# Nanobody design against an Alphaproteobacteria toxin

Target, a toxin from Alphaproteobacteria: MKTAVLSPLAQSDLDDIWSHSVSEWGVRRTSNYVVAIRDAIAQLADTPLIAKDCGDIKPGHRKYGVGSHVVFFKVTPDGIDIVRILHQRMDAGRHLV

Starting nanobody, numbered sequentially along the chain: QVQLQESGGGLVQAGGSLRLSCAASERGFGVEVMGWFRQGPGKEREFAAAISWSSGNTYYADSVKGRFTISRDNDKNTVYLQMNSLKPDDTAVYYCAAALFDDERYLSTEEFYAYWGQGTQVTVSS

A model of the two together, with the target as the first chain:
Amino acid sequence: MKTAVLSPLAQSDLDDIWSHSVSEWGVRRTSNYVVAIRDAIAQLADTPLIAKDCGDIKPGHRKYGVGSHVVFFKVTPDGIDIVRILHQRMDAGRHLV
Amino acid sequence: QVQLQESGGGLVQAGGSLRLSCAASERGFGVEVMGWFRQGPGKEREFAAAISWSSGNTYYADSVKGRFTISRDNDKNTVYLQMNSLKPDDTAVYYCAAALFDDERYLSTEEFYAYWGQGTQVTVSS
């Protein structure tokens, strides 16, 4: 069974996405967008190799784009650990832990 | 991914009680609120109750306050709606729903809830 685990920072990233997007787009569009992110994360837990290796930024990490955001994660024996969910314009080197 | 299944509906006389259950196939990451909506014959679907998964704080529509109690069992990934003092006006299909964020501004807004059950019928006879 493959699972995805969100780091505290990744959970905060999702909260920030909700807060900013609901004020811009309203609740319906924002809910659809966040569901798309969640669905992508579930897919990554099952098939992590669809994501690009980004070990040049941080060893052991992969990245996957969803909408205007990029999901950064590591593969684990039981699935994946979601490290961050950053806007595509953000400097990943500065924000990855 | 999150699938919700309601149970406990049925036929009951006015003044009676029922307890509805909603089992989640998995809690999933980020599910923060579970709620109940209902849709009576010829009516729009309306909010009944919600509970924050982490805090346990509860929220009720005015029409059900004091008669309905929402609760949760984290070990079973299940929420319950205890309905007491039932009235014919409580006749409806009751839907379980789950939201990914705990935002009090939108608890009664259907689009806030990302996942929905198929519904269970409650019929209150006079």

All structures and binding changes here come from a structure prediction model's assessment of each variant's interface, not from measurement.

## CDR3 and CDR1 contacts

The first mutant makes four changes in CDR3: Phe101Trp, Tyr106Gln, Phe112Tyr and Tyr115Phe. The original residues at 101, 106 and 112 surround the target's Trp18 and nearby helical side chains, while Tyr115 lies against target Arg38 and hydrogen-bonds to it. Predicted affinity decreases sharply. The model cannot place this nanobody reliably, and no single change can be blamed.

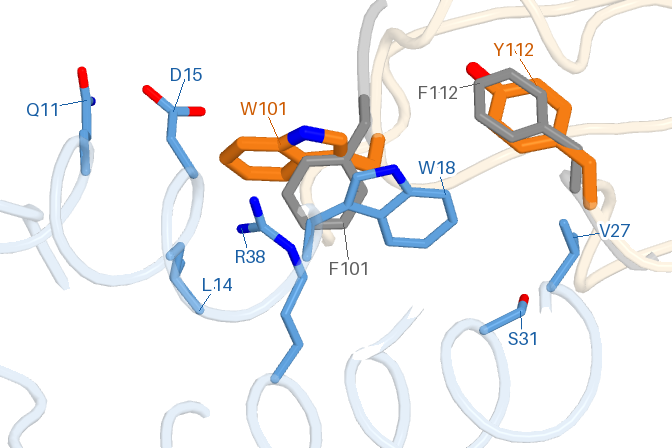
Phe101Trp and Phe112Tyr near target Leu14, Trp18 and Val27, with old side chains in gray, new ones in orange and target residues in blue. These views use one predicted model apiece and draw its polar contacts as dashes; the text counts only contacts that most of the models share.

Next come Phe29Trp, Asp103Gly, Thr109Lys and Glu111Gly. Phe29, in CDR1, rests on the target's Leu6, Arg38 and Ile41. In CDR3, Asp103 hydrogen-bonds to target Trp18, Thr109 grazes Val27, and Glu111 lies against Arg28 with a backbone hydrogen bond to Ser31. The set is predicted to be very harmful. No dependable binding mode emerges, perhaps because two glycines remove polar side chains and loosen the loop.

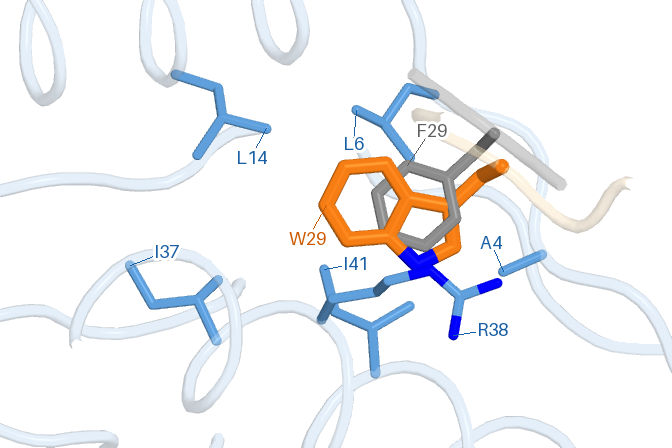
Phe29Trp beside target Leu6, Arg38 and Ile41.

Asp103Met and Glu111Ile replace the same two acidic residues, which face target Trp18 and Arg28, with hydrophobic ones. Predicted affinity falls steeply, and the placement is uncertain. Methionine cannot reproduce aspartate's hydrogen bond well, and isoleucine offers the arginine no opposite charge, so either loss could matter.

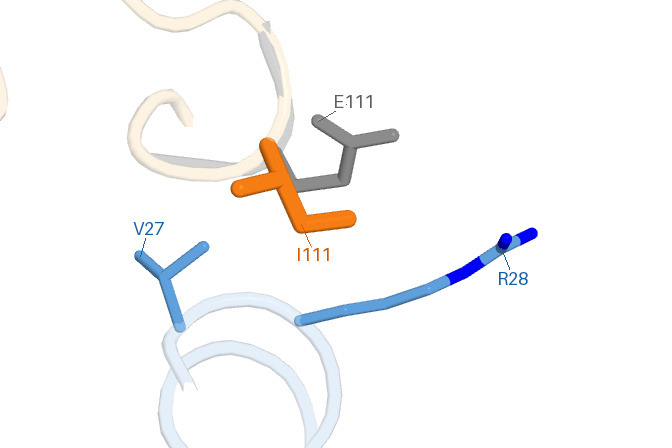
Glu111Ile near target Val27 and Arg28, with the mutant laid onto the earlier pose.

Gly28Glu adds a side chain where CDR1 only brushes target Arg38. The change is predicted to be harmless, though without benefit, and it is not kept. The glutamate finds no lasting partner, and Phe29 loses its backbone hydrogen bond to Arg38 at little apparent cost.

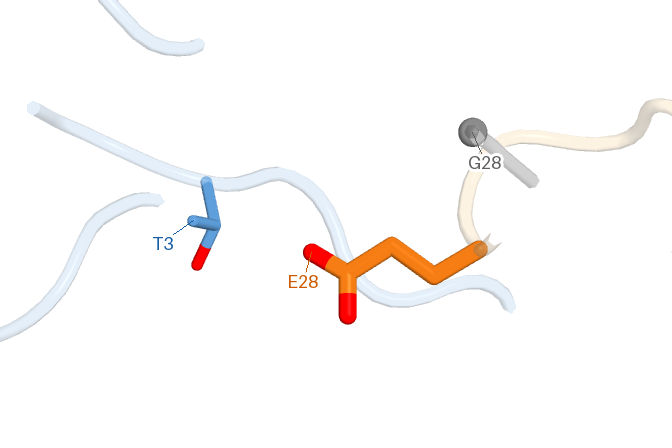
Gly28Glu near target Thr3, with the old binder laid onto the new pose.

Another mutant combines Gly28Arg, Phe29Leu, Tyr106Val and Ala114Gly. Gly28 and Ala114 are marginal contacts, at target Arg38 and Val35, whereas Phe29 covers the Leu6 patch and Tyr106 spans Trp18, Val22 and Val27. Predicted affinity decreases greatly. With no trustworthy pose to inspect, the shrinking of two well-packed rings is only a plausible explanation.

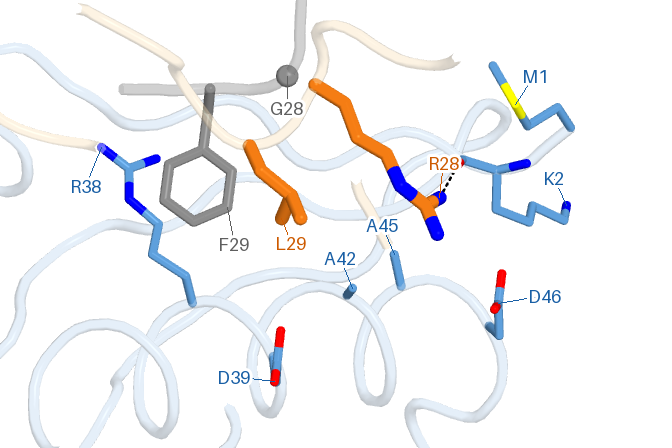
Phe29Leu and Gly28Arg near target Arg38, Asp39 and Ala42.

Tyr106Lys alone alters the residue lying across target Trp18, Val22 and Val27. It is predicted to be very harmful, leaving the model unsure where the nanobody sits. A flexible, charged chain is probably a poor substitute for a flat ring on this nonpolar surface.

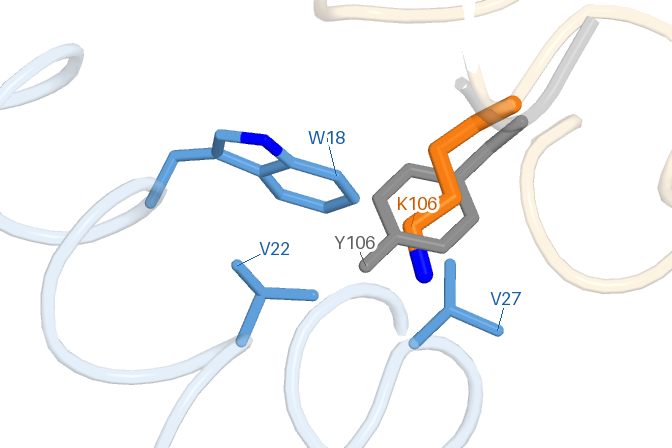
Tyr106Lys near target Trp18, Val22 and Val27, with the mutant laid onto the earlier pose.

Phe29Ile and Tyr115Met replace two aromatics that both lean on target Arg38 and hydrogen-bond to it, Phe29 through its backbone. Predicted affinity stays about the same, and the starting nanobody remains the best design so far. Ile29 still meets target Leu6 and Ile41, and Met115 still lies on Arg38, but both hydrogen bonds go. Nonpolar packing may be enough at these positions.

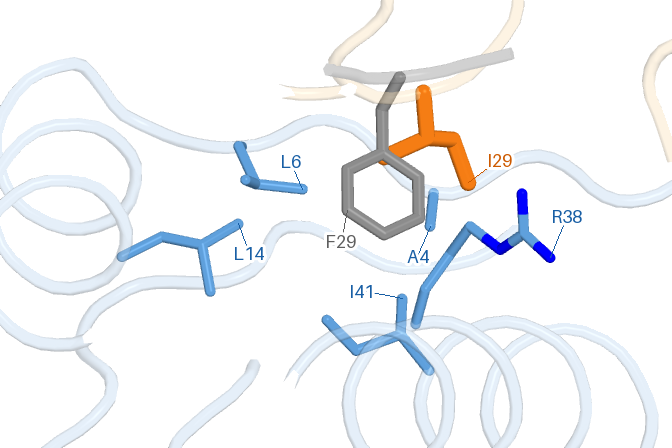
Phe29Ile among target Leu6, Arg38 and Ile41.

## Around target Trp18 and the neighboring surface

Tyr106Leu removes the ring from target Trp18, Val22 and Val27, while Thr109Ala trims a faint contact with Val27. Predicted affinity decreases. The pose is again unreliable, which hints that hydrophobicity alone is not enough at 106, although the alanine may contribute.

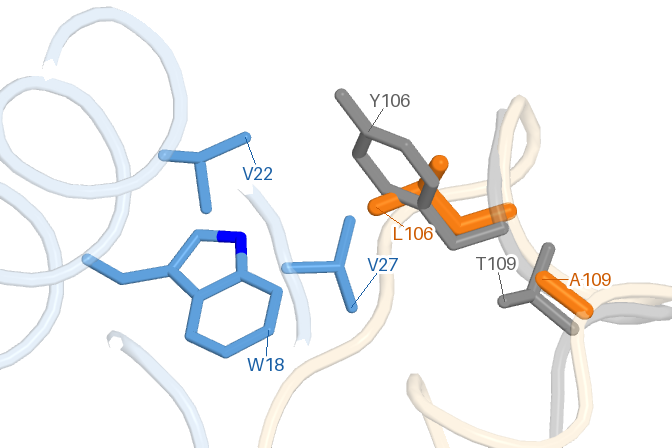
Tyr106Leu and Thr109Ala near target Trp18, Val22 and Val27.

Asn57Arg changes a CDR2 residue with no consistent target contact, and Phe112Leu changes one that sits on target Trp18 and Val27. The pair is predicted to be helpful and becomes the best design so far. Leu112 keeps both partners, Arg57 gains none, and Tyr115 stops packing against target Arg38. These contacts do not explain the gain.

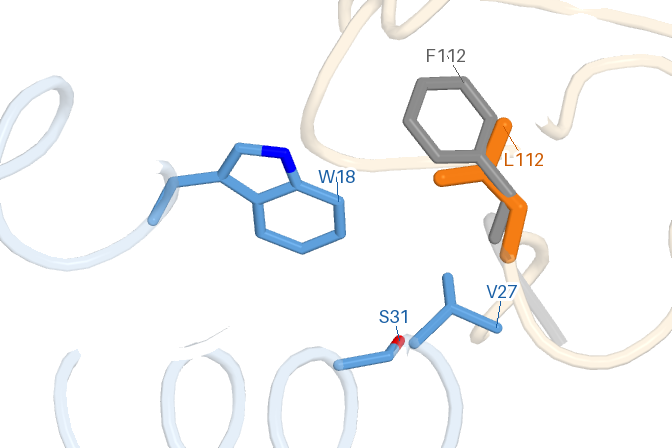
Phe112Leu beside target Trp18, Val27 and Ser31.

Phe101Met acts on the CDR3 residue nestled among target Leu14, Trp18 and Val34. Predicted affinity increases, and the change is carried forward. Methionine touches the same three residues, so its flexible chain may simply fit between them better than a rigid ring does.

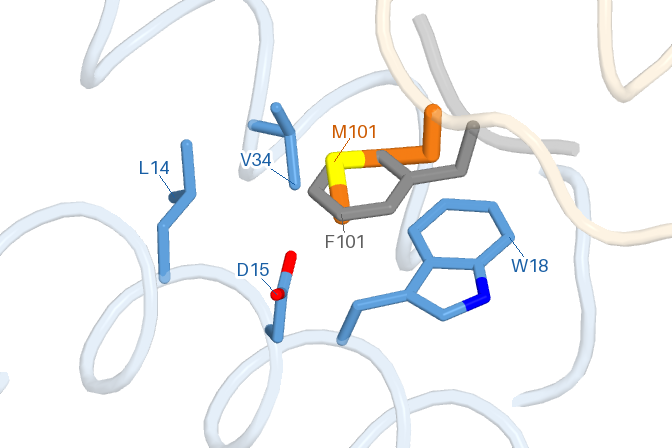
Phe101Met among target Leu14, Asp15, Trp18 and Val34.

In CDR1, Glu32Tyr replaces a residue that just reaches target Gln11. This is predicted to be harmful and is dropped. The tyrosine does form a hydrogen bond to target Arg38, so a new bond is no guarantee of improvement. Its bulk may be awkward here, or the lost negative charge may matter.

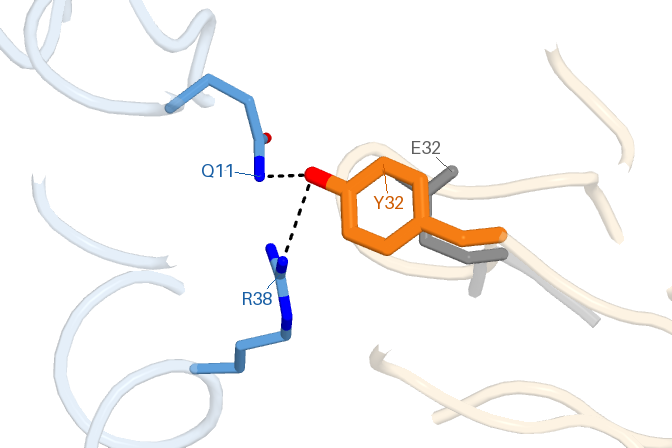
Glu32Tyr near target Gln11 and Arg38.

Tyr106Gly removes the side chain that now rests on target Val22 and Val27. Predicted affinity drops a long way. The model finds no convincing arrangement, and since glycine adds neither charge nor bulk, the loss of the tyrosine itself is the likely cause.

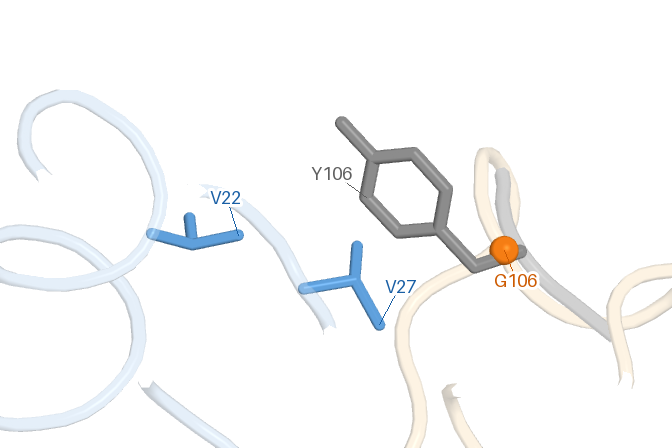
Tyr106Gly beside target Val22 and Val27.

Leu112Phe restores the original ring where leucine contacts target Trp18, and Ala114Ser alters a light contact with target Ser31 and Val35. Together they increase predicted affinity, and both are kept. Each position retains its partners, while Tyr106 regains target Trp18 and Glu111 loses a contact with Val27. The loop may settle better, but opposite swaps at 112 have each accompanied a gain, so neither residue is shown to be superior.

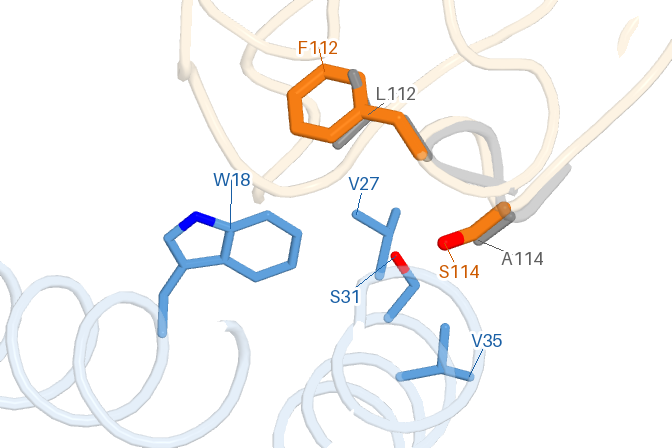
Leu112Phe and Ala114Ser near target Trp18, Val27, Ser31 and Val35.

## The Arg38 and Trp18 sides of the site

Arg27Met, Phe29Ile, Glu32Gly and Tyr115Trp come together. In the best design so far, Phe29 lies on target Ala4, Ile41 and Ala42. The others make only glancing contacts: Arg27 with target Met1, Glu32 with Gln11 and Arg38, and Tyr115 with Val35 and Asp39. The combination is predicted to be helpful, and all four changes are carried forward.

Ile29 now fits against target Ala4, Leu6 and Arg38, and Trp115 covers Val35 and Arg38. Met27 skims that arginine, Gly32 has no stable contact, and the backbone of nanobody Glu26 gains a hydrogen bond to Arg38. Closer packing around the arginine may explain the gain, though no change is isolated.

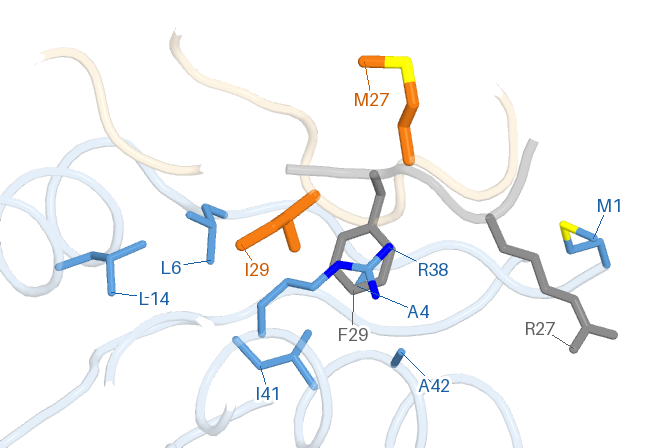
Phe29Ile and Arg27Met near target Met1, Ala4, Leu6 and Arg38.

Tyr106Arg puts a long, charged side chain in place of the ring on target Trp18, Val22 and Val27. Predicted affinity decreases markedly. The nanobody shifts, with Arg106 landing on target Thr3, Glu26 losing its bond to Arg38, and Asp103 no longer packing against Trp18. This suggests that the tyrosine helps hold the whole binding orientation.

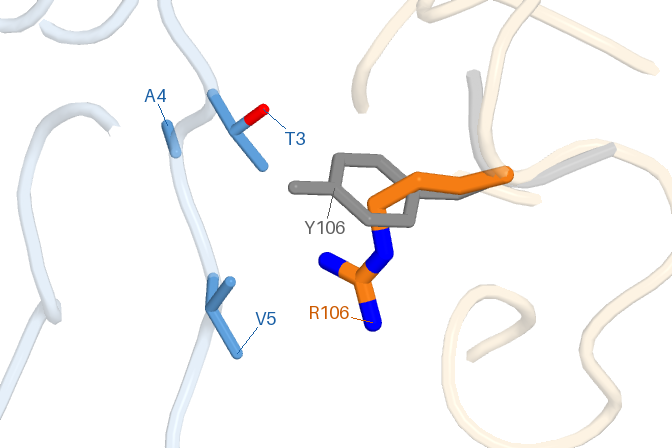
Tyr106Arg near target Thr3, Ala4 and Val5, with the old binder laid onto the new pose.

Gly28Ala is combined with three reversions: Ile29Phe, Met101Phe and Trp115Tyr. Gly28 brushes target Ala4 and Arg38, Ile29 sits on those and Leu6, Met101 meets Leu14, Asp15, Trp18 and Val34, and Trp115 covers Val35 and Arg38. The mutant is predicted to be very harmful. Phe29 loses Ala4 and Tyr115 makes only weak contact, while positions 28 and 101 keep their partners. Looser packing and the undoing of Phe101Met probably both contribute.

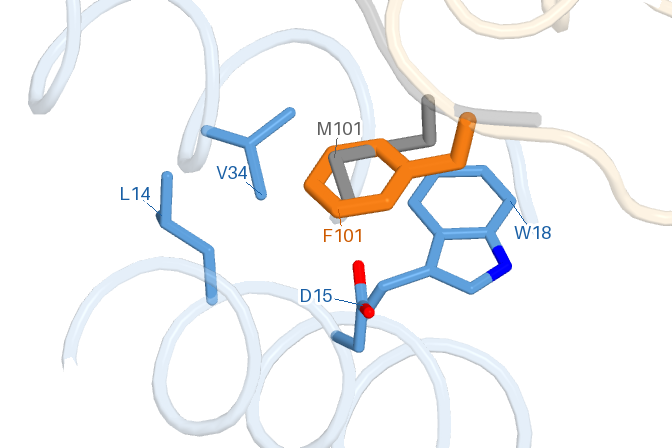
Met101Phe among target Leu14, Asp15, Trp18 and Val34.

## What the target wants

The best design overall carries Arg27Met, Phe29Ile, Glu32Gly, Asn57Arg, Phe101Met, Ala114Ser and Tyr115Trp. Its predicted affinity is far above that of the start, and its interface is modelled with confidence.

Final sequence: QVQLQESGGGLVQAGGSLRLSCAASEMGIGVGVMGWFRQGPGKEREFAAAISWSSGRTYYADSVKGRFTISRDNDKNTVYLQMNSLKPDDTAVYYCAAALMDDERYLSTEEFYSWWGQGTQVTVSS

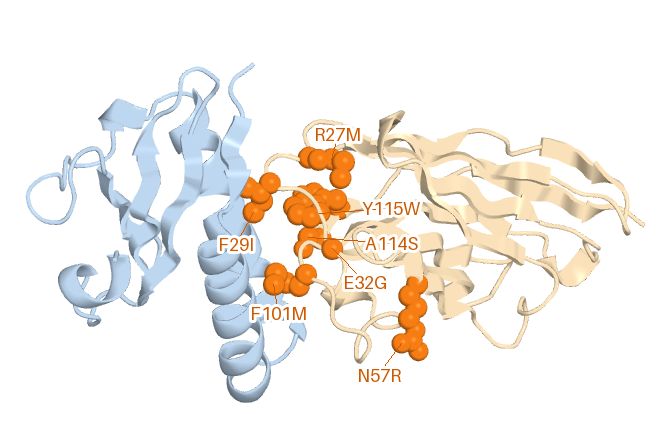
The final complex, with the target in pale blue, the nanobody in pale orange and side chains that differ from the start as orange spheres.

The predictions favor a CDR3 that wraps target Trp18 in nonpolar side chains. Tyr106 has the strongest support, since every mutant that replaces it fares worse, including the single changes to lysine, arginine and glycine. Methionine is preferred to phenylalanine at 101, and position 112 accepts phenylalanine or leucine. Asp103 and Glu111 provide polar contacts with target Trp18, Arg28 and Ser31, although their value is tested only in combination.

Around target Arg38, the predictions favor close packing from nanobody Ile29, Leu100 and Trp115, with a backbone hydrogen bond from Glu26. The support for Ile29 and Trp115 comes from grouped changes. The choices to avoid are losing the ring at 106, removing both acids at 103 and 111, and placing tyrosine at 32.